# Fitting a nanobody to a helical face of RidA

A surface that mixes exposed hydrocarbon with charged side chains poses an awkward problem: a binder has to cover the greasy patches without stranding a charge away from water. The site here, on the enamine deaminase RidA from the Bacteroidota/Chlorobiota group, was such a surface, formed by helices and their flanking loops.

Target sequence: MRIIQTENMLAPNGHYSQCIEHNGILYLSGQLPIDPQTKTIPRTISEQTILVLKNIASILHEAGSDKNNVLQGRIYIPSIKLWDEVNTVYSKFFGTHQPVRCIIPTNELHYGALIEIEVTAILKP

Starting nanobody: QLQLVESGGGLVQAGGSMRLSCAASRNIDAYEVGWHRQAPGKQRELVAKIDFLEPDYADSVKGRFTISRDNTKNTVYLQMNSLKVEDTAVYYCAAIPFGGSKLYWGQGTQVTVSS

The two are predicted to dock like this:
Amino acid sequence: MRIIQTENMLAPNGHYSQCIEHNGILYLSGQLPIDPQTKTIPRTISEQTILVLKNIASILHEAGSDKNNVLQGRIYIPSIKLWDEVNTVYSKFFGTHQPVRCIIPTNELHYGALIEIEVTAILKP
Amino acid sequence: QLQLVESGGGLVQAGGSMRLSCAASRNIDAYEVGWHRQAPGKQRELVAKIDFLEPDYADSVKGRFTISRDNTKNTVYLQMNSLKVEDTAVYYCAAIPFGGSKLYWGQGTQVTVSS
Repeated sequence: MRIIQTENMLAPNGHYSQCIEHNGILYLSGQLPIDPQTKTIPRTISEQTILVLKNIASILHEAGSDKNNVLQGRIYIPSIKLWDEVNTVYSKFFGTHQPVRCIIPTNELHYGALIEIEVTAILKP
Repeated sequence: QLQLVESGGGLVQAGGSMRLSCAASRNIDAYEVGWHRQAPGKQRELVAKIDFLEPDYADSVKGRFTISRDNTKNTVYLQMNSLKVEDTAVYYCAAIPFGGSKLYWGQGTQVTVSS
């Protein structure tokens, strides 16, 4: 088991790891739309989705993976009405790659975020 | 260490076209990539940039230049059409990792537009 923490992403602020690798499988903690430089959250759902996916891409890259090696995505949103705008960004990010996916309507997310995404991936072959 | 190598520069007549390429030494999926240029006696300026969304262009090149990327080849392209003498510059490929602050540069390729 290998604990992975990237230098350019926020360090965990609590009892969790940013990413754990075991047997070539990467388990990423859910990512909030927090800018790692400014520590702020953008206002719109589209901007938040872009930022969450960029944060995920950065963690995957530093861990020895990429978006084409994502197996599963879990998308947490406080209202299903947000899904169409999320999906516009999400589908552009993955392109032709289609991870298995679950969309989970929730109550309020931390810090007033409108989206959180959790992925599981594999190391690049 | 990300390394970037530009190619495709040279001499071209005004009104002509040229395509620049930038080969990256590793996967660039988690990078914003782009082209900058520096004309003689001027500061380096952004020409075009792209992540996974729509590209962004300097006003001086809109409608004439097109940036694209092929992540399977770790390559970024700049298609330059309707070239003007004012486009004469050294063109640099640039990349910045998402969430990062370090900008990676290539060594540059000269583009000379003659009248």

All structures and outcomes described here were computed rather than measured, with each design judged at its predicted interface. Numbering runs sequentially along each chain and follows no antibody scheme. A script chose the swaps and made them on the template, meaning the best design up to that point.

In the starting model, the binder's CDR1 laid A30 against target A57 and H61 and Y31 against H61, while D29 sat near the like charge of target D66. In CDR2, D51 formed a salt bridge with target K54, F52 nestled among target I50, K54, V89 and F93, and L53 leaned on target I50. In CDR3, F98 covered target K54 and A57, and backbone hydrogen bonds linked F98 and G99 to target S58 and Q37, respectively.

## Trial 1

With R26→K, G99→T, G100→S and S101→E, the predicted complex was looser than the template's. T99 kept the backbone bond to target Q37 and added contact with M9 and P36, but K26 and E101 found no steady partners. Binder Y31 also left target H61, and F98 lost its bond to target S58. Those losses may have outweighed the new packing.

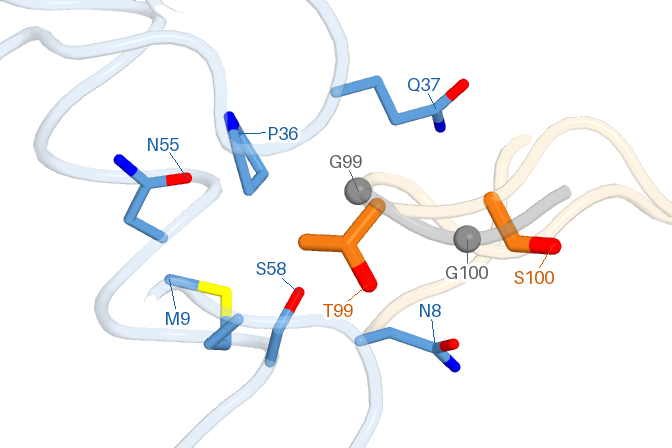
G99→T and G100→S near target M9, P36 and Q37, with old side chains gray, new ones orange and target residues blue. Here and below, any dashes link polar atoms that lie close in one sampled model; the description keeps to bonds found in a majority of the models.

## Trial 2

Together, D29→W and D51→E were predicted to make the nanobody bind far worse. The variant could not be placed reliably, leaving no new contacts to read. The first swap removed an acid near target D66; the second lengthened the acid paired with target K54. Salt bridges depend on reach as well as charge, but either swap could have been responsible.

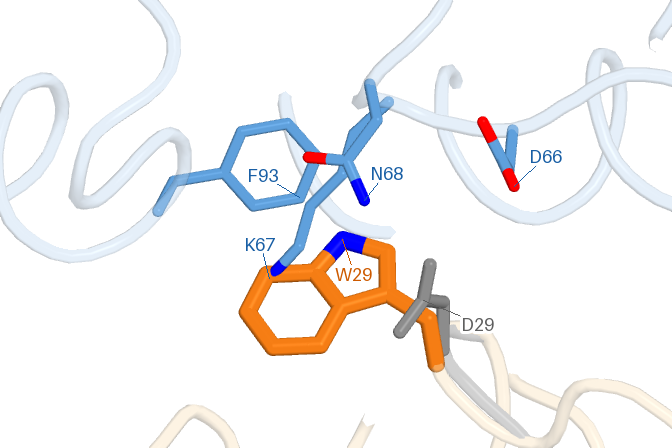
D29→W near target D66 and K67, with the variant laid onto the template's pose.

## Trial 3

For G99→S, the computed verdict was a roughly equivalent binder, and the template stayed. Serine retained the backbone bond to target Q37 and rested against N8 and M9. Binder E54 gained a salt bridge to target K92, while F98 lost its bond to target S58, so gains and losses may have cancelled.

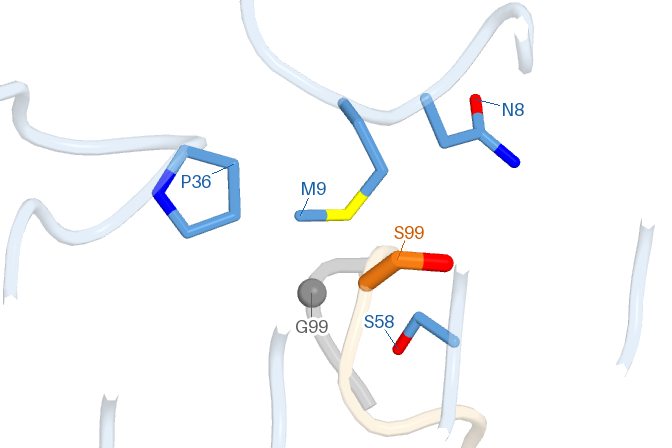
G99→S beside target N8, M9, P36 and S58.

## Trial 4

The complex bearing Y31→Q was expected to be far looser. Tyrosine had lain against target H61, whereas the glutamine variant had no dependable binding geometry. Since this swap came alone, a fair inference is that a flexible amide could not replace the broad ring, either against the histidine or in supporting CDR1.

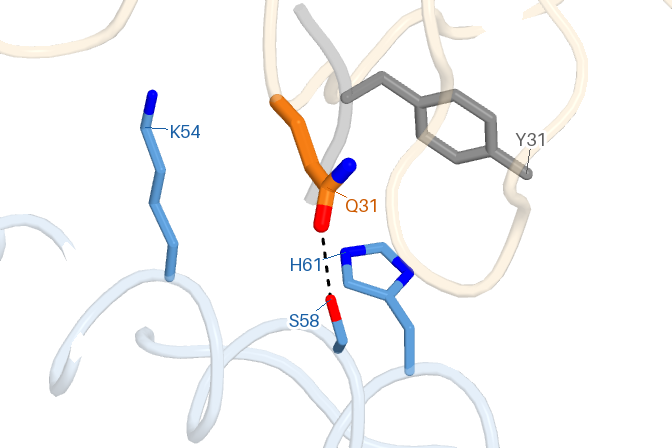
Y31→Q with target K54, S58 and H61.

## Trial 5

F98→D with G100→Q weakened predicted binding. Where phenylalanine had covered target K54 and A57, aspartate only grazed the surface. The nanobody shifted, and although Q100 hydrogen-bonded to target S58 and met H61, binder A30 lost its hold on target A57 and H61. A small acid was plausibly poor cover for an alanine and a lysine's hydrocarbon stem, though its effect was not isolated.

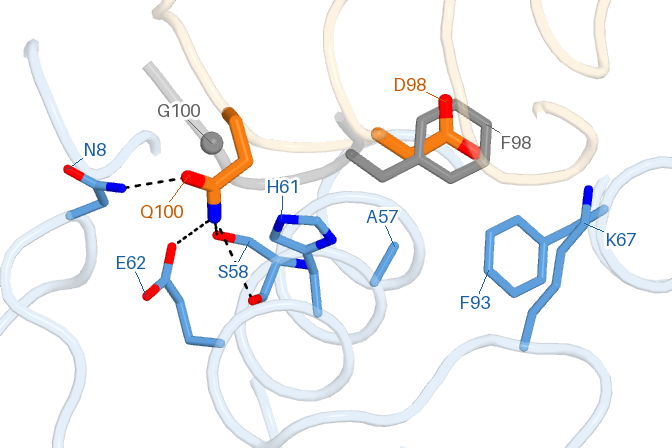
F98→D and G100→Q near target A57, S58 and H61, with the old binder laid onto the new pose.

## Trial 6

The variant with R26→S and P97→L emerged as an improved binder in the prediction and became the template. Proline had only brushed target N8, but leucine lay against H61 and E62. S26 gave up the arginine's glancing touch on target H61. The added packing against the helix seems the likelier source of the gain, although the swaps were not separated.

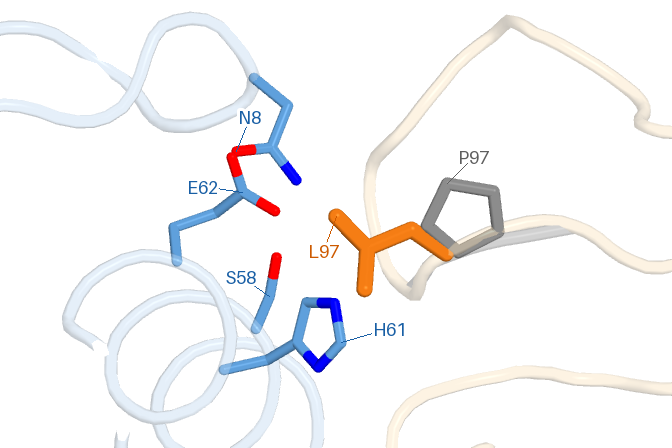
P97→L among target N8, S58, H61 and E62.

## Trial 7

With D51→I and L97→F, the modelled complex was far looser. No trustworthy placement emerged. Isoleucine could not preserve the salt bridge to target K54, and phenylalanine may have been too bulky for leucine's place against target H61 and E62. Either could account for the drop.

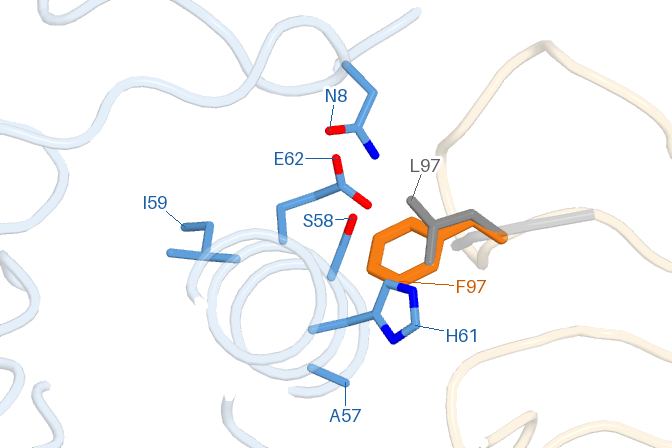
L97→F near target S58, H61 and E62, with the variant superimposed on the template's pose.

## Trial 8

L97→I made essentially no difference to predicted binding, so leucine stayed. Isoleucine covered the same target residues, H61 and E62, while a backbone bond that the template's F98 made to target N8 disappeared. The position apparently accepted either branching pattern in an aliphatic side chain of this size.

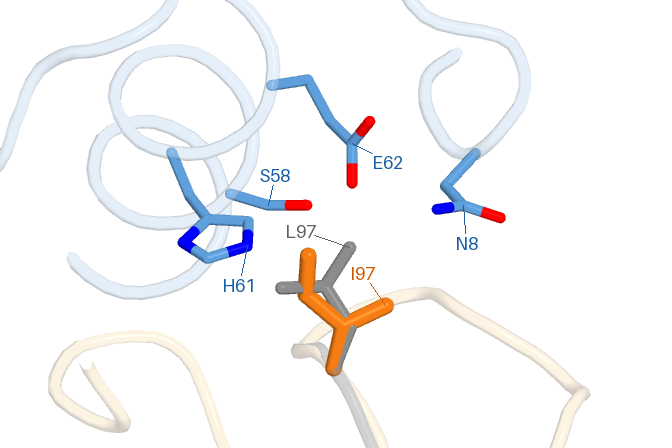
L97→I beside target H61 and E62.

## Trial 9

For G99→H with G100→S, the predicted verdict was an impaired binder. Histidine kept the backbone bond to target Q37, reached P36 and K54, and hydrogen-bonded to N55. However, S100 made no lasting contact, and binder F52 drew away from target V89. The contacts alone do not explain why the balance was unfavorable.

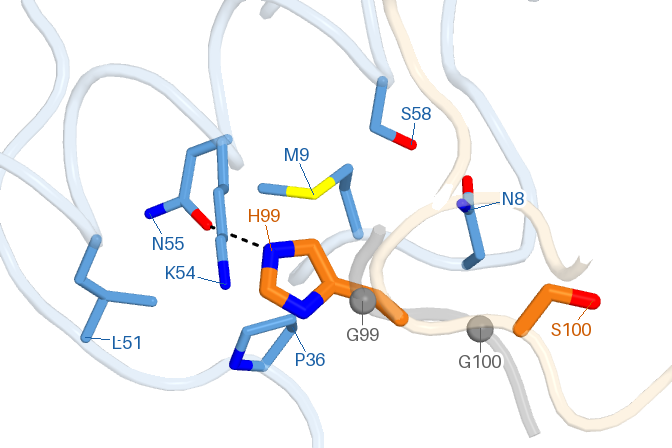
G99→H and G100→S near target N8, P36, K54 and N55.

## Trial 10

The complex carrying L97→T and F98→Y was computed to be far looser. Tyrosine reproduced phenylalanine's contacts, including those with target K54 and A57. Threonine exchanged leucine's packing against target H61 and E62 for a hydrogen bond to N8. That exchange was the visible suspect, but a cost from the tyrosine hydroxyl could not be excluded.

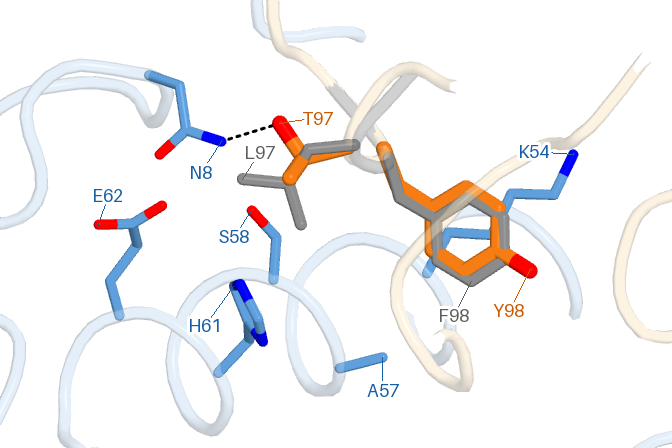
L97→T and F98→Y with target N8, K54, A57, H61 and E62.

## Trial 11

D29→W alone strengthened predicted binding and entered the template. Aspartate had rested only against target K67; tryptophan spread across A57, L60, H61, D66 and K67 and hydrogen-bonded to H61. An indole offers a wide, uncharged face and a hydrogen-bond donor, which probably suited this junction of helix and loop. The result cast suspicion on D51→E in trial 2, although the template had changed since then.

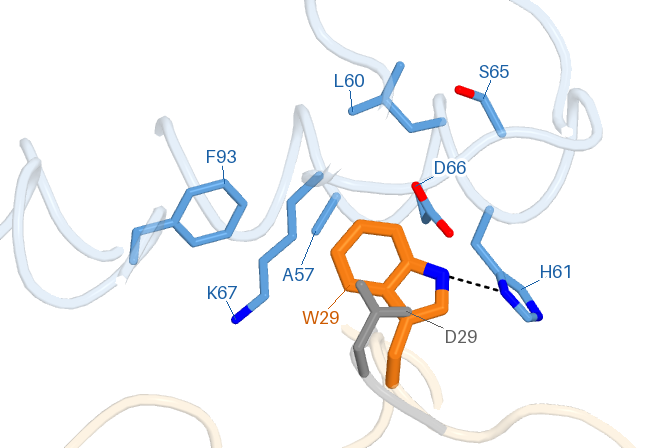
D29→W among target A57, L60, H61, D66 and K67.

## Trial 12

Combining S26→R, W29→D, L53→G and S101→R gave a binder predicted to be severely impaired. Position 29 shrank back to contact with target K67 alone, G53 scarcely reached target I50, and neither arginine engaged firmly. Binder F98 moved from target A57 toward N8, M9 and P36, and G99 lost its bond to target Q37. Stripping hydrophobic surface from two loops probably contributed.

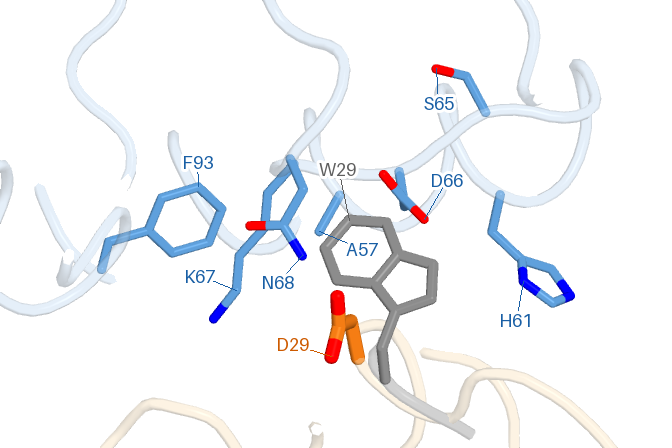
W29→D near target A57, H61, D66 and K67.

## Trial 13

With N27→I and G100→K, the predicted complex was far looser. The variant had no well-defined position on RidA. N27 had merely skimmed target H61 and K124, and G100 target N8 and Q37, so lost contacts explain little. Asparagine and glycine both accommodate unusual backbone turns, and altered loop shape is one possibility.

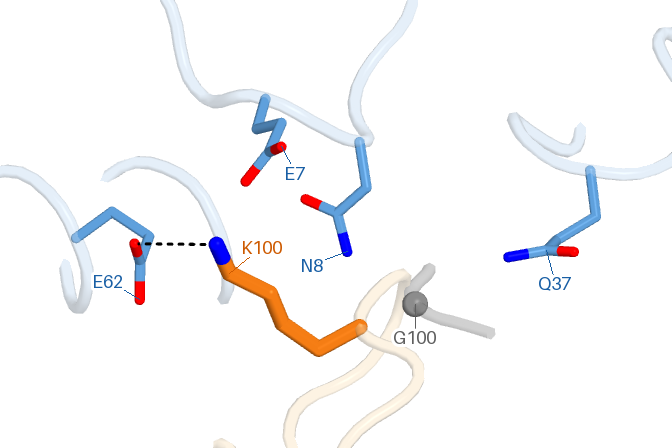
G100→K with target E7, N8, Q37 and E62.

## Trial 14

W29→D, F52→W, L53→F and S101→R together made modelled binding far worse. D29 formed a salt bridge with target K67 but sat close to the negative D66. W52 left target I50 and V89, and F53 took over the patch that F52 had occupied. R101 hardly touched the target, while binder L97 and F98 lost packing against target S58 and A57, respectively. The enlarged CDR2 side chains apparently did not compensate for losing W29, and may have carried their own cost.

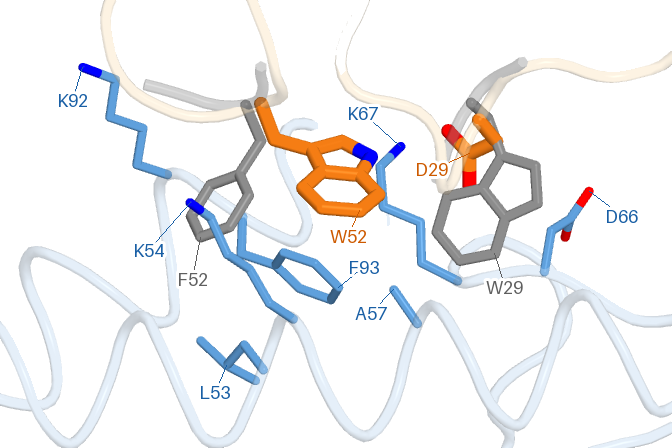
W29→D and F52→W near target K54, A57, D66, K67 and F93.

## Trial 15

For A30→Y with L53→F, the computed verdict was a much poorer binder. Its orientation was too uncertain to assign contacts. Alanine had fitted against target A57 and H61, and leucine against target I50. A ring in place of the small methyl group may have crowded the helix, though enlarging binder L53 could also have mattered.

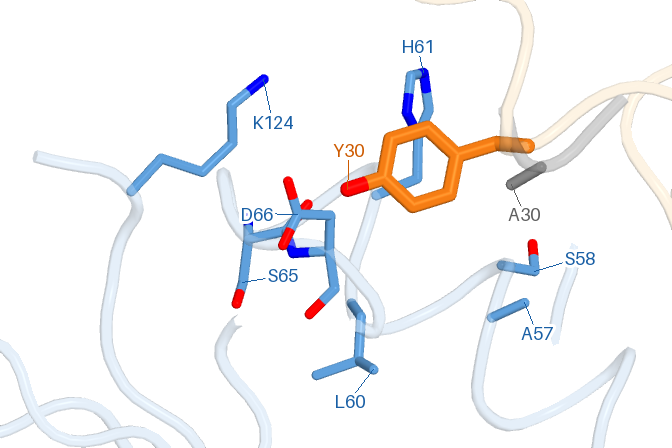
A30→Y near target A57, L60 and H61, with the variant laid onto the template's pose.

## Trial 16

The complex with I96→R and G99→S was expected to be about as tight as the template's, and neither swap was kept. Position 96 had no steady partner before or after. S99 preserved the backbone bond to target Q37, met P36 and hydrogen-bonded to N55. Such a bond may do little more than replace one to water.

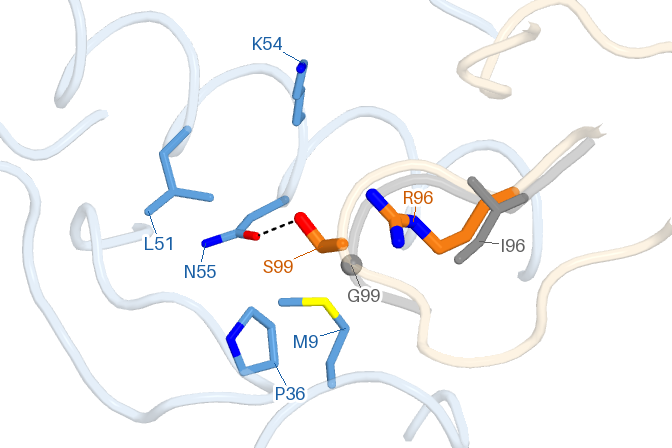
G99→S and I96→R with target M9, P36 and N55.

## Trial 17

S26→R, I28→T, G99→S and G100→A were predicted to improve binding, and all four passed into the template. Unlike S26, arginine lay against target H61 and hydrogen-bonded to it, while position 28 still had no steady contact. S99 again engaged target P36, Q37 and N55, A100 settled against N8, which glycine had only brushed, and binder S101 gained contact with target Q37. Since G99→S had brought no clear gain in trials 3 and 16, the other swaps or the combination probably mattered.

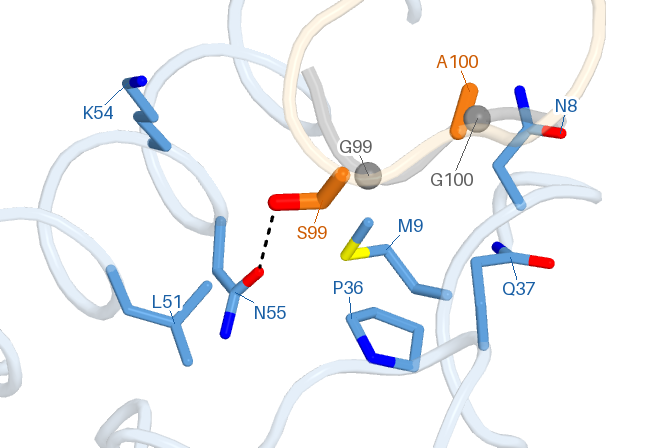
G99→S and G100→A beside target N8, P36, Q37 and N55.

## Trial 18

The variant with D51→Y and L97→Q was, by prediction, a greatly impaired binder. It adopted no convincing arrangement on the target. Tyrosine removed the charge paired with target K54, and glutamine put a polar amide where leucine had covered target S58, H61 and E62. Both were plausible costs, and their shares could not be separated.

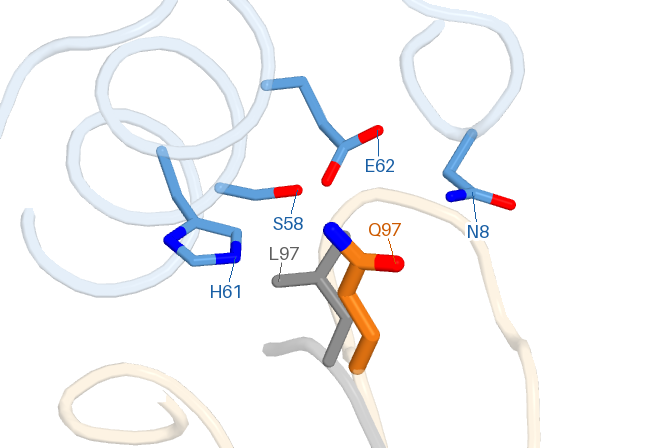
L97→Q near target S58, H61 and E62, with the variant superimposed on the template's pose.

## What this target wants from a binder

The best design came from trial 17. It differed from the start by I28→T, D29→W, P97→L, G99→S and G100→A, with position 26 back at arginine. Its interface was modelled with confidence, and its predicted binding was far better than the starting nanobody's.

Final sequence: QLQLVESGGGLVQAGGSMRLSCAASRNTWAYEVGWHRQAPGKQRELVAKIDFLEPDYADSVKGRFTISRDNTKNTVYLQMNSLKVEDTAVYYCAAILFSASKLYWGQGTQVTVSS

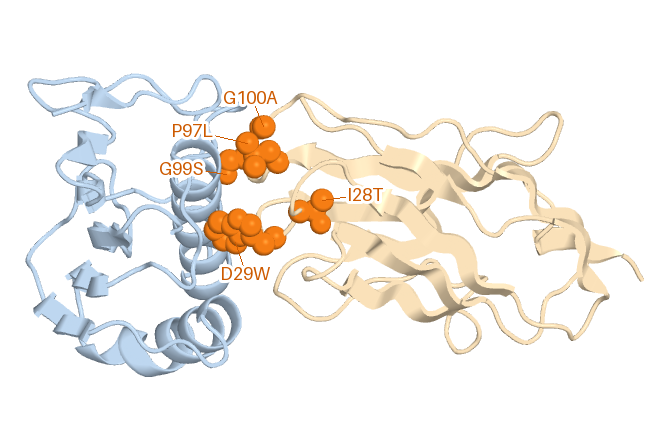
The whole final complex, with the target pale blue, the binder pale orange and side chains that differ from the start as orange spheres.

The predictions favored surrounding target H61 and covering the helix that leads to it. That meant a broad tryptophan at binder position 29 and an aromatic ring at 31, both supported by single swaps, along with leucine or isoleucine at 97. They also favored keeping a small A30 against the helix, a short acid at 51 for target K54, F52 and L53 on the hydrophobic patch around target I50, and F98 over target K54 and A57, although these positions were only changed in combination. At the rim, binder R26 and the small S99 and A100 were favored as part of a group.

The predictions argued against returning an acid to position 29 beside target D66, or replacing the ring at 31 with an amide. Designs also fared worse when they altered binder D51 or L53, enlarged A30, put a polar or aromatic residue at 97, or went beyond serine's size at 99 or alanine's at 100, always alongside other swaps. Extra contacts at the rim were no guarantee of a gain, and the favored designs added them while keeping the central packing and the salt bridge to target K54.